The target is the serine/threonine-protein kinase RsbW from Nocardia.

Target sequence: MRVGGGHSAKCSGRRHPGISKQAQIRLVPVDLGSLLRVINISAEQGLRSTPVEIGVAATVSQLPIVRGLAETLVLLSDFTLDEVADIRLAVDEACSTLIAIATPGSTLRCRFTVGDDDLLVHVTGIAATEGLPDQRSFGWHVLRTLTDEVTTTQEPFDQAASGHPTIVEFRRVRGKA

Starting minibinder: MSEEEKEDEERERLLEEAIKNLEEIKKELKKQGDDSEEGRDVMQFLEFMKEALEKKMRRIRRRRR

Predicted complex (target, then binder):
Amino acid sequence: MRVGGGHSAKCSGRRHPGISKQAQIRLVPVDLGSLLRVINISAEQGLRSTPVEIGVAATVSQLPIVRGLAETLVLLSDFTLDEVADIRLAVDEACSTLIAIATPGSTLRCRFTVGDDDLLVHVTGIAATEGLPDQRSFGWHVLRTLTDEVTTTQEPFDQAASGHPTIVEFRRVRGKA
Amino acid sequence: MSEEEKEDEERERLLEEAIKNLEEIKKELKKQGDDSEEGRDVMQFLEFMKEALEKKMRRIRRRRR
């Protein structure tokens, strides 16, 4: 019925056994040094269609790590140089947007899904106060300019996270050769 | 220099940078000393990505010679 689709439904908390089939479970420790986590690796599929997620402290000092991973994935996935540059900047803006409103000590999680036709980037942070990122800001304008779709949502206060889970998601479609 | 040569040069530079970034991440994770199966899987994945980047870089270098 709902195979895999429910996974992205703002983490509704429902279990989806078929979604986690035989993919390996990855650890996401949060610490000062930063951490790399991959939540779903399939060697048979390589990087295509398999989400790669990294969790880091929600601070500006961690942006180079997230940016580096994003650039690596995109370089490995046959995007053009112009697309690599656009995606790198879009990731930077999406992460910076969420870091700016983040609860101190919280985690920024960036999930990258490289599809046949596009890249989907899903960034989650924990906002200290209620309220979506400012969609009239210059940074948001950059996101809309560099991507084919960008959205943001916020969930109610989450006691375990001590804040409001806030999502910025964008999609970039591959250009034709 | 042609546009193709400029693109290859820039792509090679980005690949070199990405490889260095992956090595730094690997060093940091080794300092954390995570000997769990999950930690080893992450290290293996990072090595897989580095090797893939190296293959792409070698292909570009061969084309540029």
């Amino acid at each position: 019925m709902r195979v895999g689709g429910g996974h992205s439904a703002k983490c509704s908390g429902r279990r989806h056994p078929g979604i986690s089939k035989q993919a390996q479970i990855r650890l996401v420790p949060v610490d000062l040094g930063s951490l790399l986590r991959v939540i779903n690796i399939s060697a048979e599929q390589g990087l295509r269609s398999t989400p790669v997620e990294i969790g880091v402290a929600a601070t500006v000092s961690q942006l180079p790590i997230v940016r580096g991973l994003a650039e690596t994935l995109v370089l490995l996935s046959d995007f053009t140089l112009d697309e690599v540059a656009d995606i790198r900047l879009a990731v930077d803006e999406a992460c910076s947007t969420l870091i700016a409103i983040a609860t101190p000590g919280s985690t920024l999680r960036c999930r990258f899904t490289v599809g046949d036709d596009d890249l989907l980037v899903h960034v989650t942070g924990i906002a200290a106060t209620e309220g979506l990122p400012d969609q009239r800001s210059f940074g948001w304008h950059v996101l809309r300019t560099l991507t084919d779709e960008v959205t943001t949502t916020q969930e109610p206060f989450d006691q375990a996270a001590s804040g409001h889970p806030t999502i910025v998601e964008f999609r970039r479609v591959r250009g034709k050769a | 220099m042609s546009e193709e040569e400029k693109e290859d040069e820039e792509r090679e530079r980005l690949l070199e940078e990405a490889i260095k970034n992956l090595e730094e991440i690997k060093k940091e994770l080794k300092k954390q000393g995570d000997d769990s199966e999950e930690g080893r899987d992450v290290m293996q994945f990072l090595e897989f990505m580095k090797e893939a980047l190296e293959k792409k870089m070698r292909r570009i270098r061969r084309r540029r010679r």

The structures here are computer models, so every effect on binding is a prediction, not a measurement.

## Variant 1: K20R/D41S

Neither Lys20 nor Asp41 of the binder touches the target steadily. Does K20R/D41S damage binding?

Result: It doesn't; predicted binding is about the same. Arg20 finds no partner and Ser41 only grazes target Leu32, which may explain the lack of effect. The binder shifts, bringing its Leu22 against target Thr72, but the starting design remains the running best.

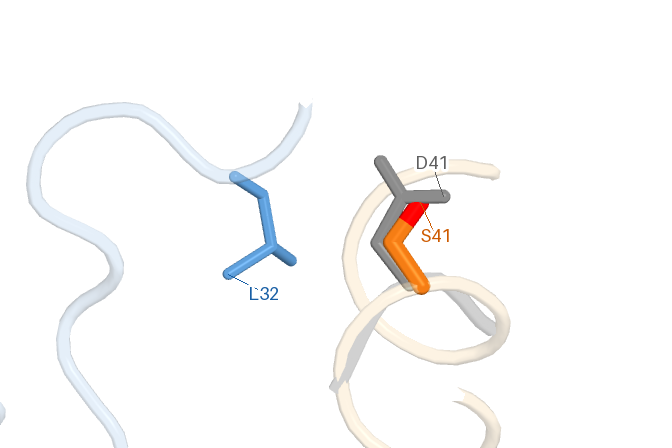
D41S near target Leu32, with the old side chain gray, the new one orange and the target's residues blue. Here and below, any dashes link polar atoms that lie close in one sampled model; the text follows the consensus of the predictions, so the two can differ.

## Variant 2: D41Q

Does replacing only the binder's unengaged Asp41, with D41Q, give the target a stronger partner?

Result: No, an equivalent one in the model. The pose changes, but the longer, neutral glutamine makes no lasting contact either.

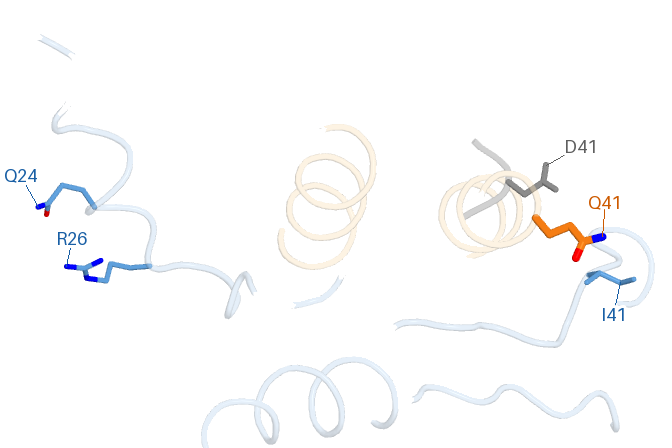
D41Q with target Gln24, Arg26 and Ile41.

## Variant 3: R11Q/D34N

Binder Arg11 hydrogen-bonds to the backbone of target Phe79 and rests on target Leu81, while Asp34, in a binder loop, has no regular partner. What does R11Q/D34N do to affinity?

Result: It reduces predicted affinity. Gln11 keeps Leu81 but loses the hydrogen bond, and Asn34 stays free. As the binder moves, its Met49 leaves target Leu69 and its Lys56 stops packing against Leu76. Losing arginine's reach is a plausible cause, though the two replacements cannot be separated here.

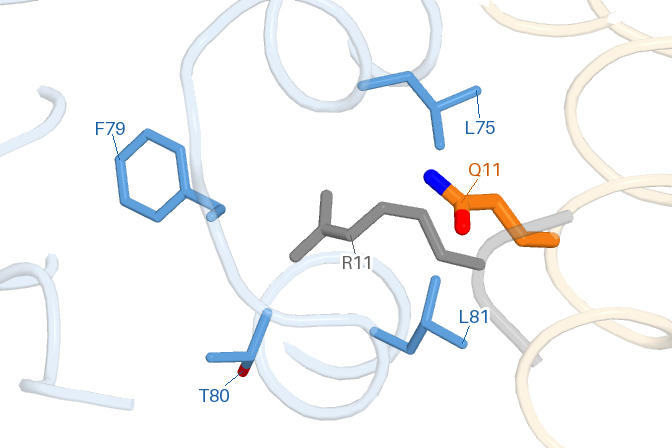
R11Q with target Leu75, Phe79, Thr80 and Leu81.

## Variant 4: L15F

Binder Leu15 lies against target Leu75. Does L15F harm binding?

Result: It doesn't; modelled binding holds steady. Phe15 meets the same leucine in a shifted pose, so the ring seems to add nothing over the smaller hydrophobic side chain.

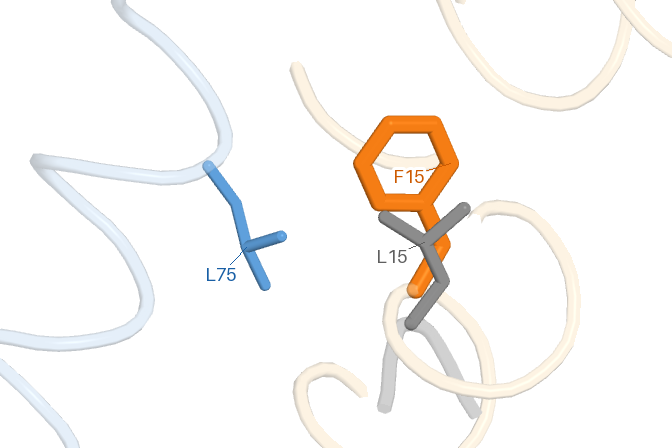
L15F beside target Leu75.

## Variant 5: E7P/E10F

Binder Glu10 packs against target Leu81, which Glu7 just brushes. Does E7P/E10F make a stronger partner than the running best?

Result: No, a weaker one is predicted. Both new residues meet Leu81 much as before. The binder repositions, its Glu28 reaching target Ile25 and its Leu46 reaching Leu27, but Arg11 loses its hydrogen bond. Proline may disturb the first helix, although Phe10 could also be responsible.

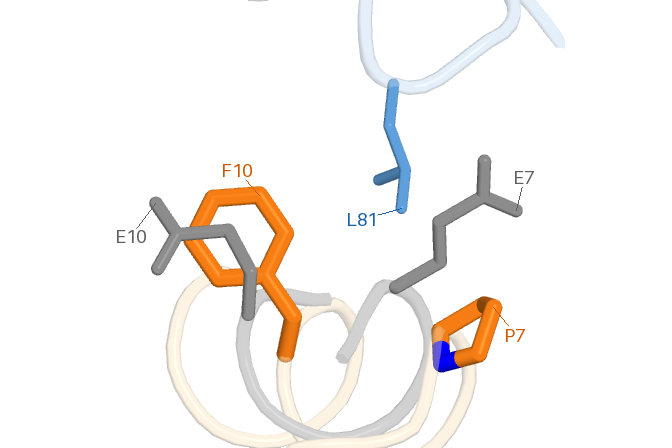
E7P/E10F beside target Leu81.

## Variant 6: R11V

R11V alone replaces the binder arginine that touches target Phe79 and Leu81. What happens to affinity?

Result: The computed affinity falls. Val11 still packs against Leu81, but its side chain cannot hydrogen-bond to Phe79. A new bond from binder Gln32 to the backbone of target Ile25, in an altered pose, does not compensate. Both replacements of Arg11 suggest that its long, charged side chain suits this target loop.

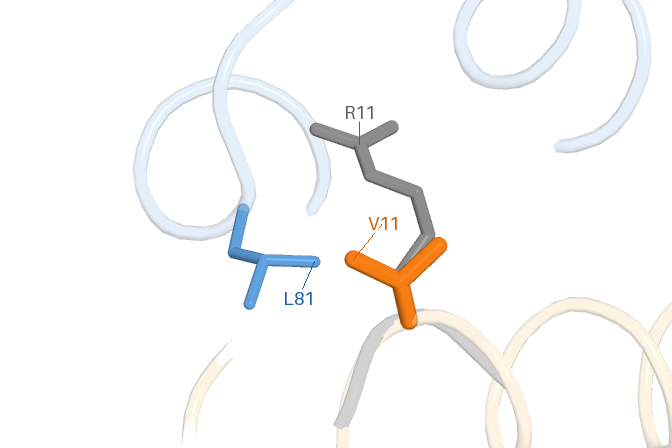
R11V beside target Leu81.

## Variant 7: E28L/K31A

Glu28 and Lys31, in the binder's first helix, have no consistent target contacts. Does E28L/K31A damage binding?

Result: It doesn't; predicted binding improves, and this becomes the running best. Leu28 packs against target Ile65, while Ala31 stays free. The pose adjusts, setting binder Asn21 on target Gly68 and binder Leu22 on Thr72. Leucine probably suits the hydrophobic Ile65 better than a charged glutamate, but the gain belongs to the pair of replacements.

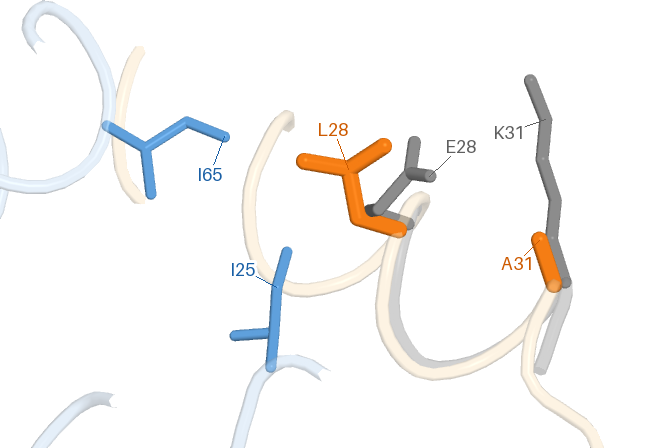
E28L/K31A with target Ile25 and Ile65.

## Variant 8: Q32L

In the running best, binder Gln32 has no stable contact. Does Q32L give the target a stronger partner?

Result: No, the model gives a weaker one. The new leucine only skims target Val28 and Leu32, and the binder moves, losing its new contacts with Gly68 and Thr72. It appears to give up established packing for very little.

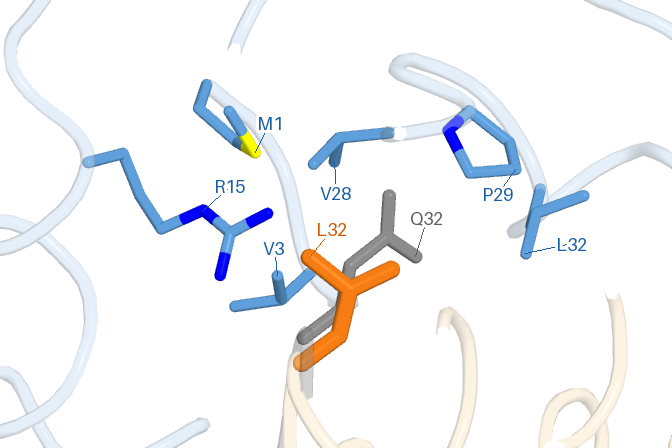
Q32L with target residues including Val28, Pro29 and Leu32.

## Variant 9: V42A

Val42, in the binder's second helix, makes no steady contact with the target. What does V42A do to affinity?

Result: It raises predicted affinity, and the replacement is carried forward. Ala42 packs against target Leu27, and binder Glu38 gains a salt bridge to Arg26. Alanine is small and favors helices, so it may let this helix nestle against the target strand more easily than branched valine does.

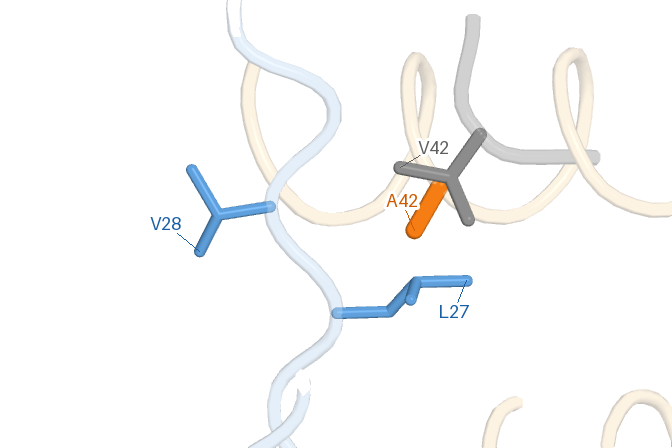
V42A with target Leu27 and Val28.

## Variant 10: M49L

Binder Met49 sits against Leu69, Thr72 and Leu76 on a target helix. Does M49L hurt binding?

Result: It doesn't; binding is predicted to improve, making this the running best. Leu49 contacts target Thr72 and Leu73, and binder Gln44 gains Leu36. Binder Lys56 gives up both its packing on Leu76 and its salt bridge to Asp78. The less flexible leucine may fit this hydrophobic surface well enough to outweigh those losses.

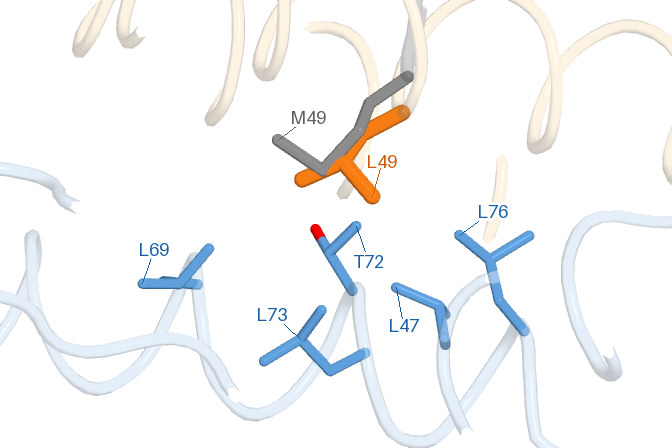
M49L with target Leu47, Leu69, Thr72, Leu73 and Leu76.

## Variant 11: E17R

Binder Glu17 lies close to target Glu71, another negative charge. Does E17R make a stronger partner?

Result: No, a comparable one is expected, and the running best stands. Arg17 forms a salt bridge with Glu71 but also approaches target Arg88, so it probably trades one repulsion for another.

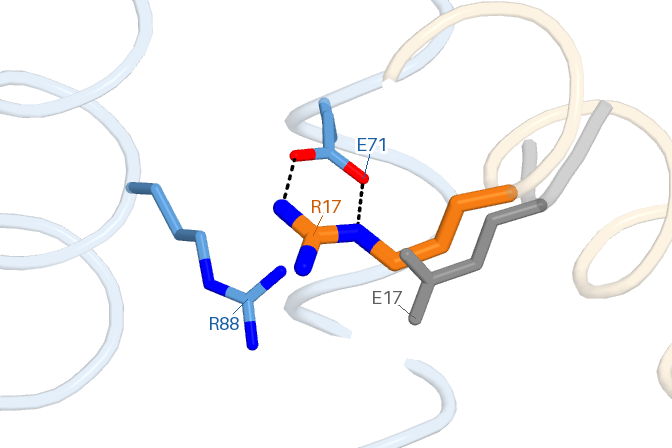
E17R with target Glu71 and Arg88.

## Variant 12: E7M

Binder Glu7 now packs against target Leu81. How does E7M affect affinity?

Result: It leaves modelled affinity about where it was. Met7 keeps that contact, while binder Arg11 loses its hydrogen bond to Phe79. Better hydrophobic packing might offset the loss, or that bond may be only part of what arginine contributes.

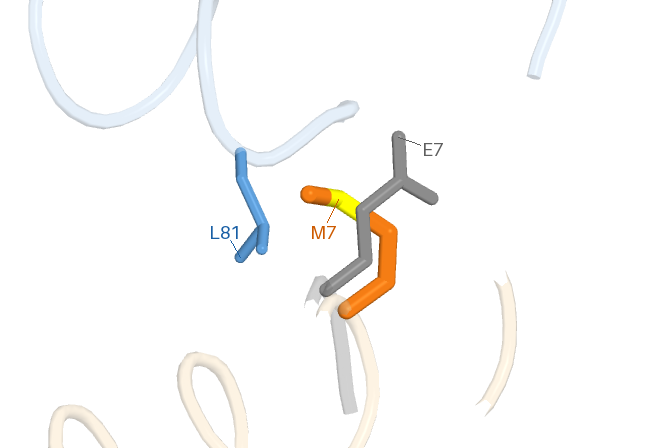
E7M beside target Leu81.

## Variant 13: L22V/D41S

Binder Leu22 rests on target Thr72, and binder Asp41 now touches target Leu32. Does L22V/D41S damage binding?

Result: It doesn't; predicted binding is essentially unchanged. Val22 keeps Thr72, while Ser41 loses its contact. In the shifted pose, binder Leu49 and Lys56 gain target Leu47 and Leu76, respectively, while Gln44, Phe45 and Phe48 lose Leu36, Leu27 and Leu35. These exchanges may roughly cancel.

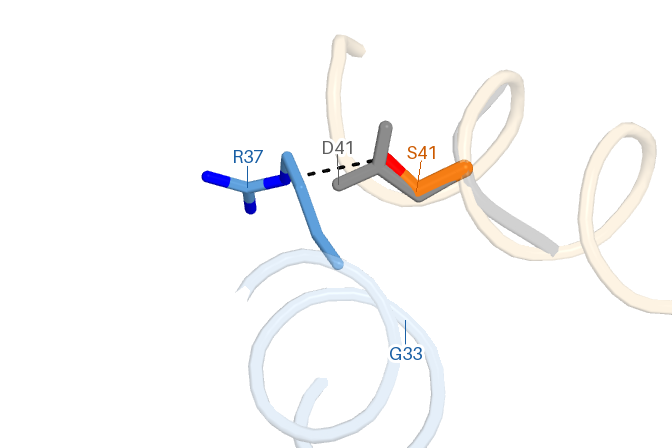
D41S with target Gly33 and Arg37.

## Variant 14: L28Y/Q32I

Binder Leu28 contacts target Ile25 and Ile65. Binder Gln32 now packs against target Gln24 and Ile25 and hydrogen-bonds to the latter's backbone. Does L28Y/Q32I give the target a stronger partner?

Result: No, a weaker one by prediction. Those contacts vanish as the binder moves, leaving Tyr28 against target Leu32 and Ile32 just brushing it. Binder Leu29 and Asp41 lose their packing, Ala42 swaps target Leu27 for Leu36, and Lys56 regains Leu76. Tyrosine may be too bulky, and isoleucine's side chain cannot hydrogen-bond; either could be the cause.

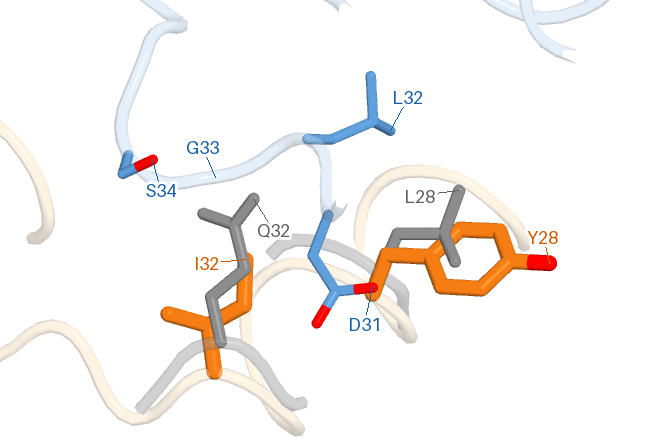
L28Y/Q32I with target Asp31, Leu32, Gly33 and Ser34.

## Variant 15: E38D

Binder Glu38 forms a salt bridge with target Arg26 and packs against Val28. What does E38D do to affinity?

Result: It leaves computed affinity much the same. The shorter Asp38 keeps the salt bridge but not the packing, and binder Gln44 loses target Leu36. Charge seems to matter more than length here.

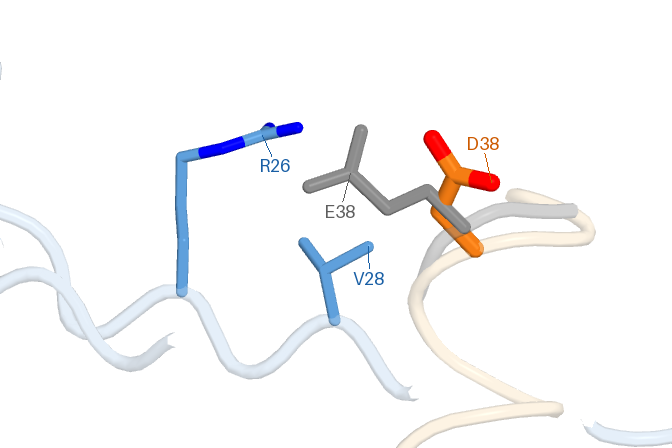
E38D with target Arg26 and Val28.

## What the predictions favor

The best design overall is variant 10, which carries E28L/K31A/V42A/M49L and is predicted to bind far better than the starting design.

Final minibinder: MSEEEKEDEERERLLEEAIKNLEEIKKLLKAQGDDSEEGRDAMQFLEFLKEALEKKMRRIRRRRR

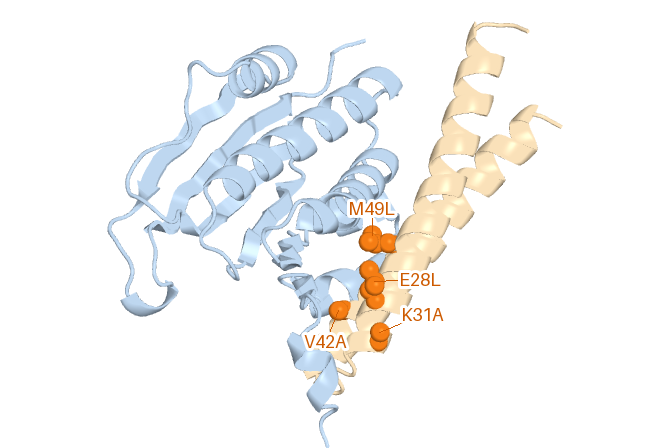
The final complex, with the target pale blue, the binder pale orange and the side chains that differ from the start as orange spheres.

The predictions favor a largely hydrophobic interface with well-fitted side chains. On the binder's second helix, that means a small alanine at 42 against target Leu27 and leucine at 49 against Thr72 and Leu73. Binder Phe45 and Phe48, never replaced, cover a patch that includes target Leu35, Ile39 and Leu47. On the first helix, leucine at 28, introduced together with Ala31, meets target Ile25 and Ile65, while leucines 14 and 15 cover Leu75.

Among the binder's polar residues, the models favor Arg11 by the backbone of target Phe79 and Gln32 by that of Ile25. Either acidic residue at binder position 38 pairs with target Arg26. Position 41 tolerates several polar side chains, and reversing the charge at 17 brings no clear gain.

The predictions argue against shortening Arg11, making position 32 hydrophobic, or introducing the pairs E7P/E10F and L28Y/Q32I.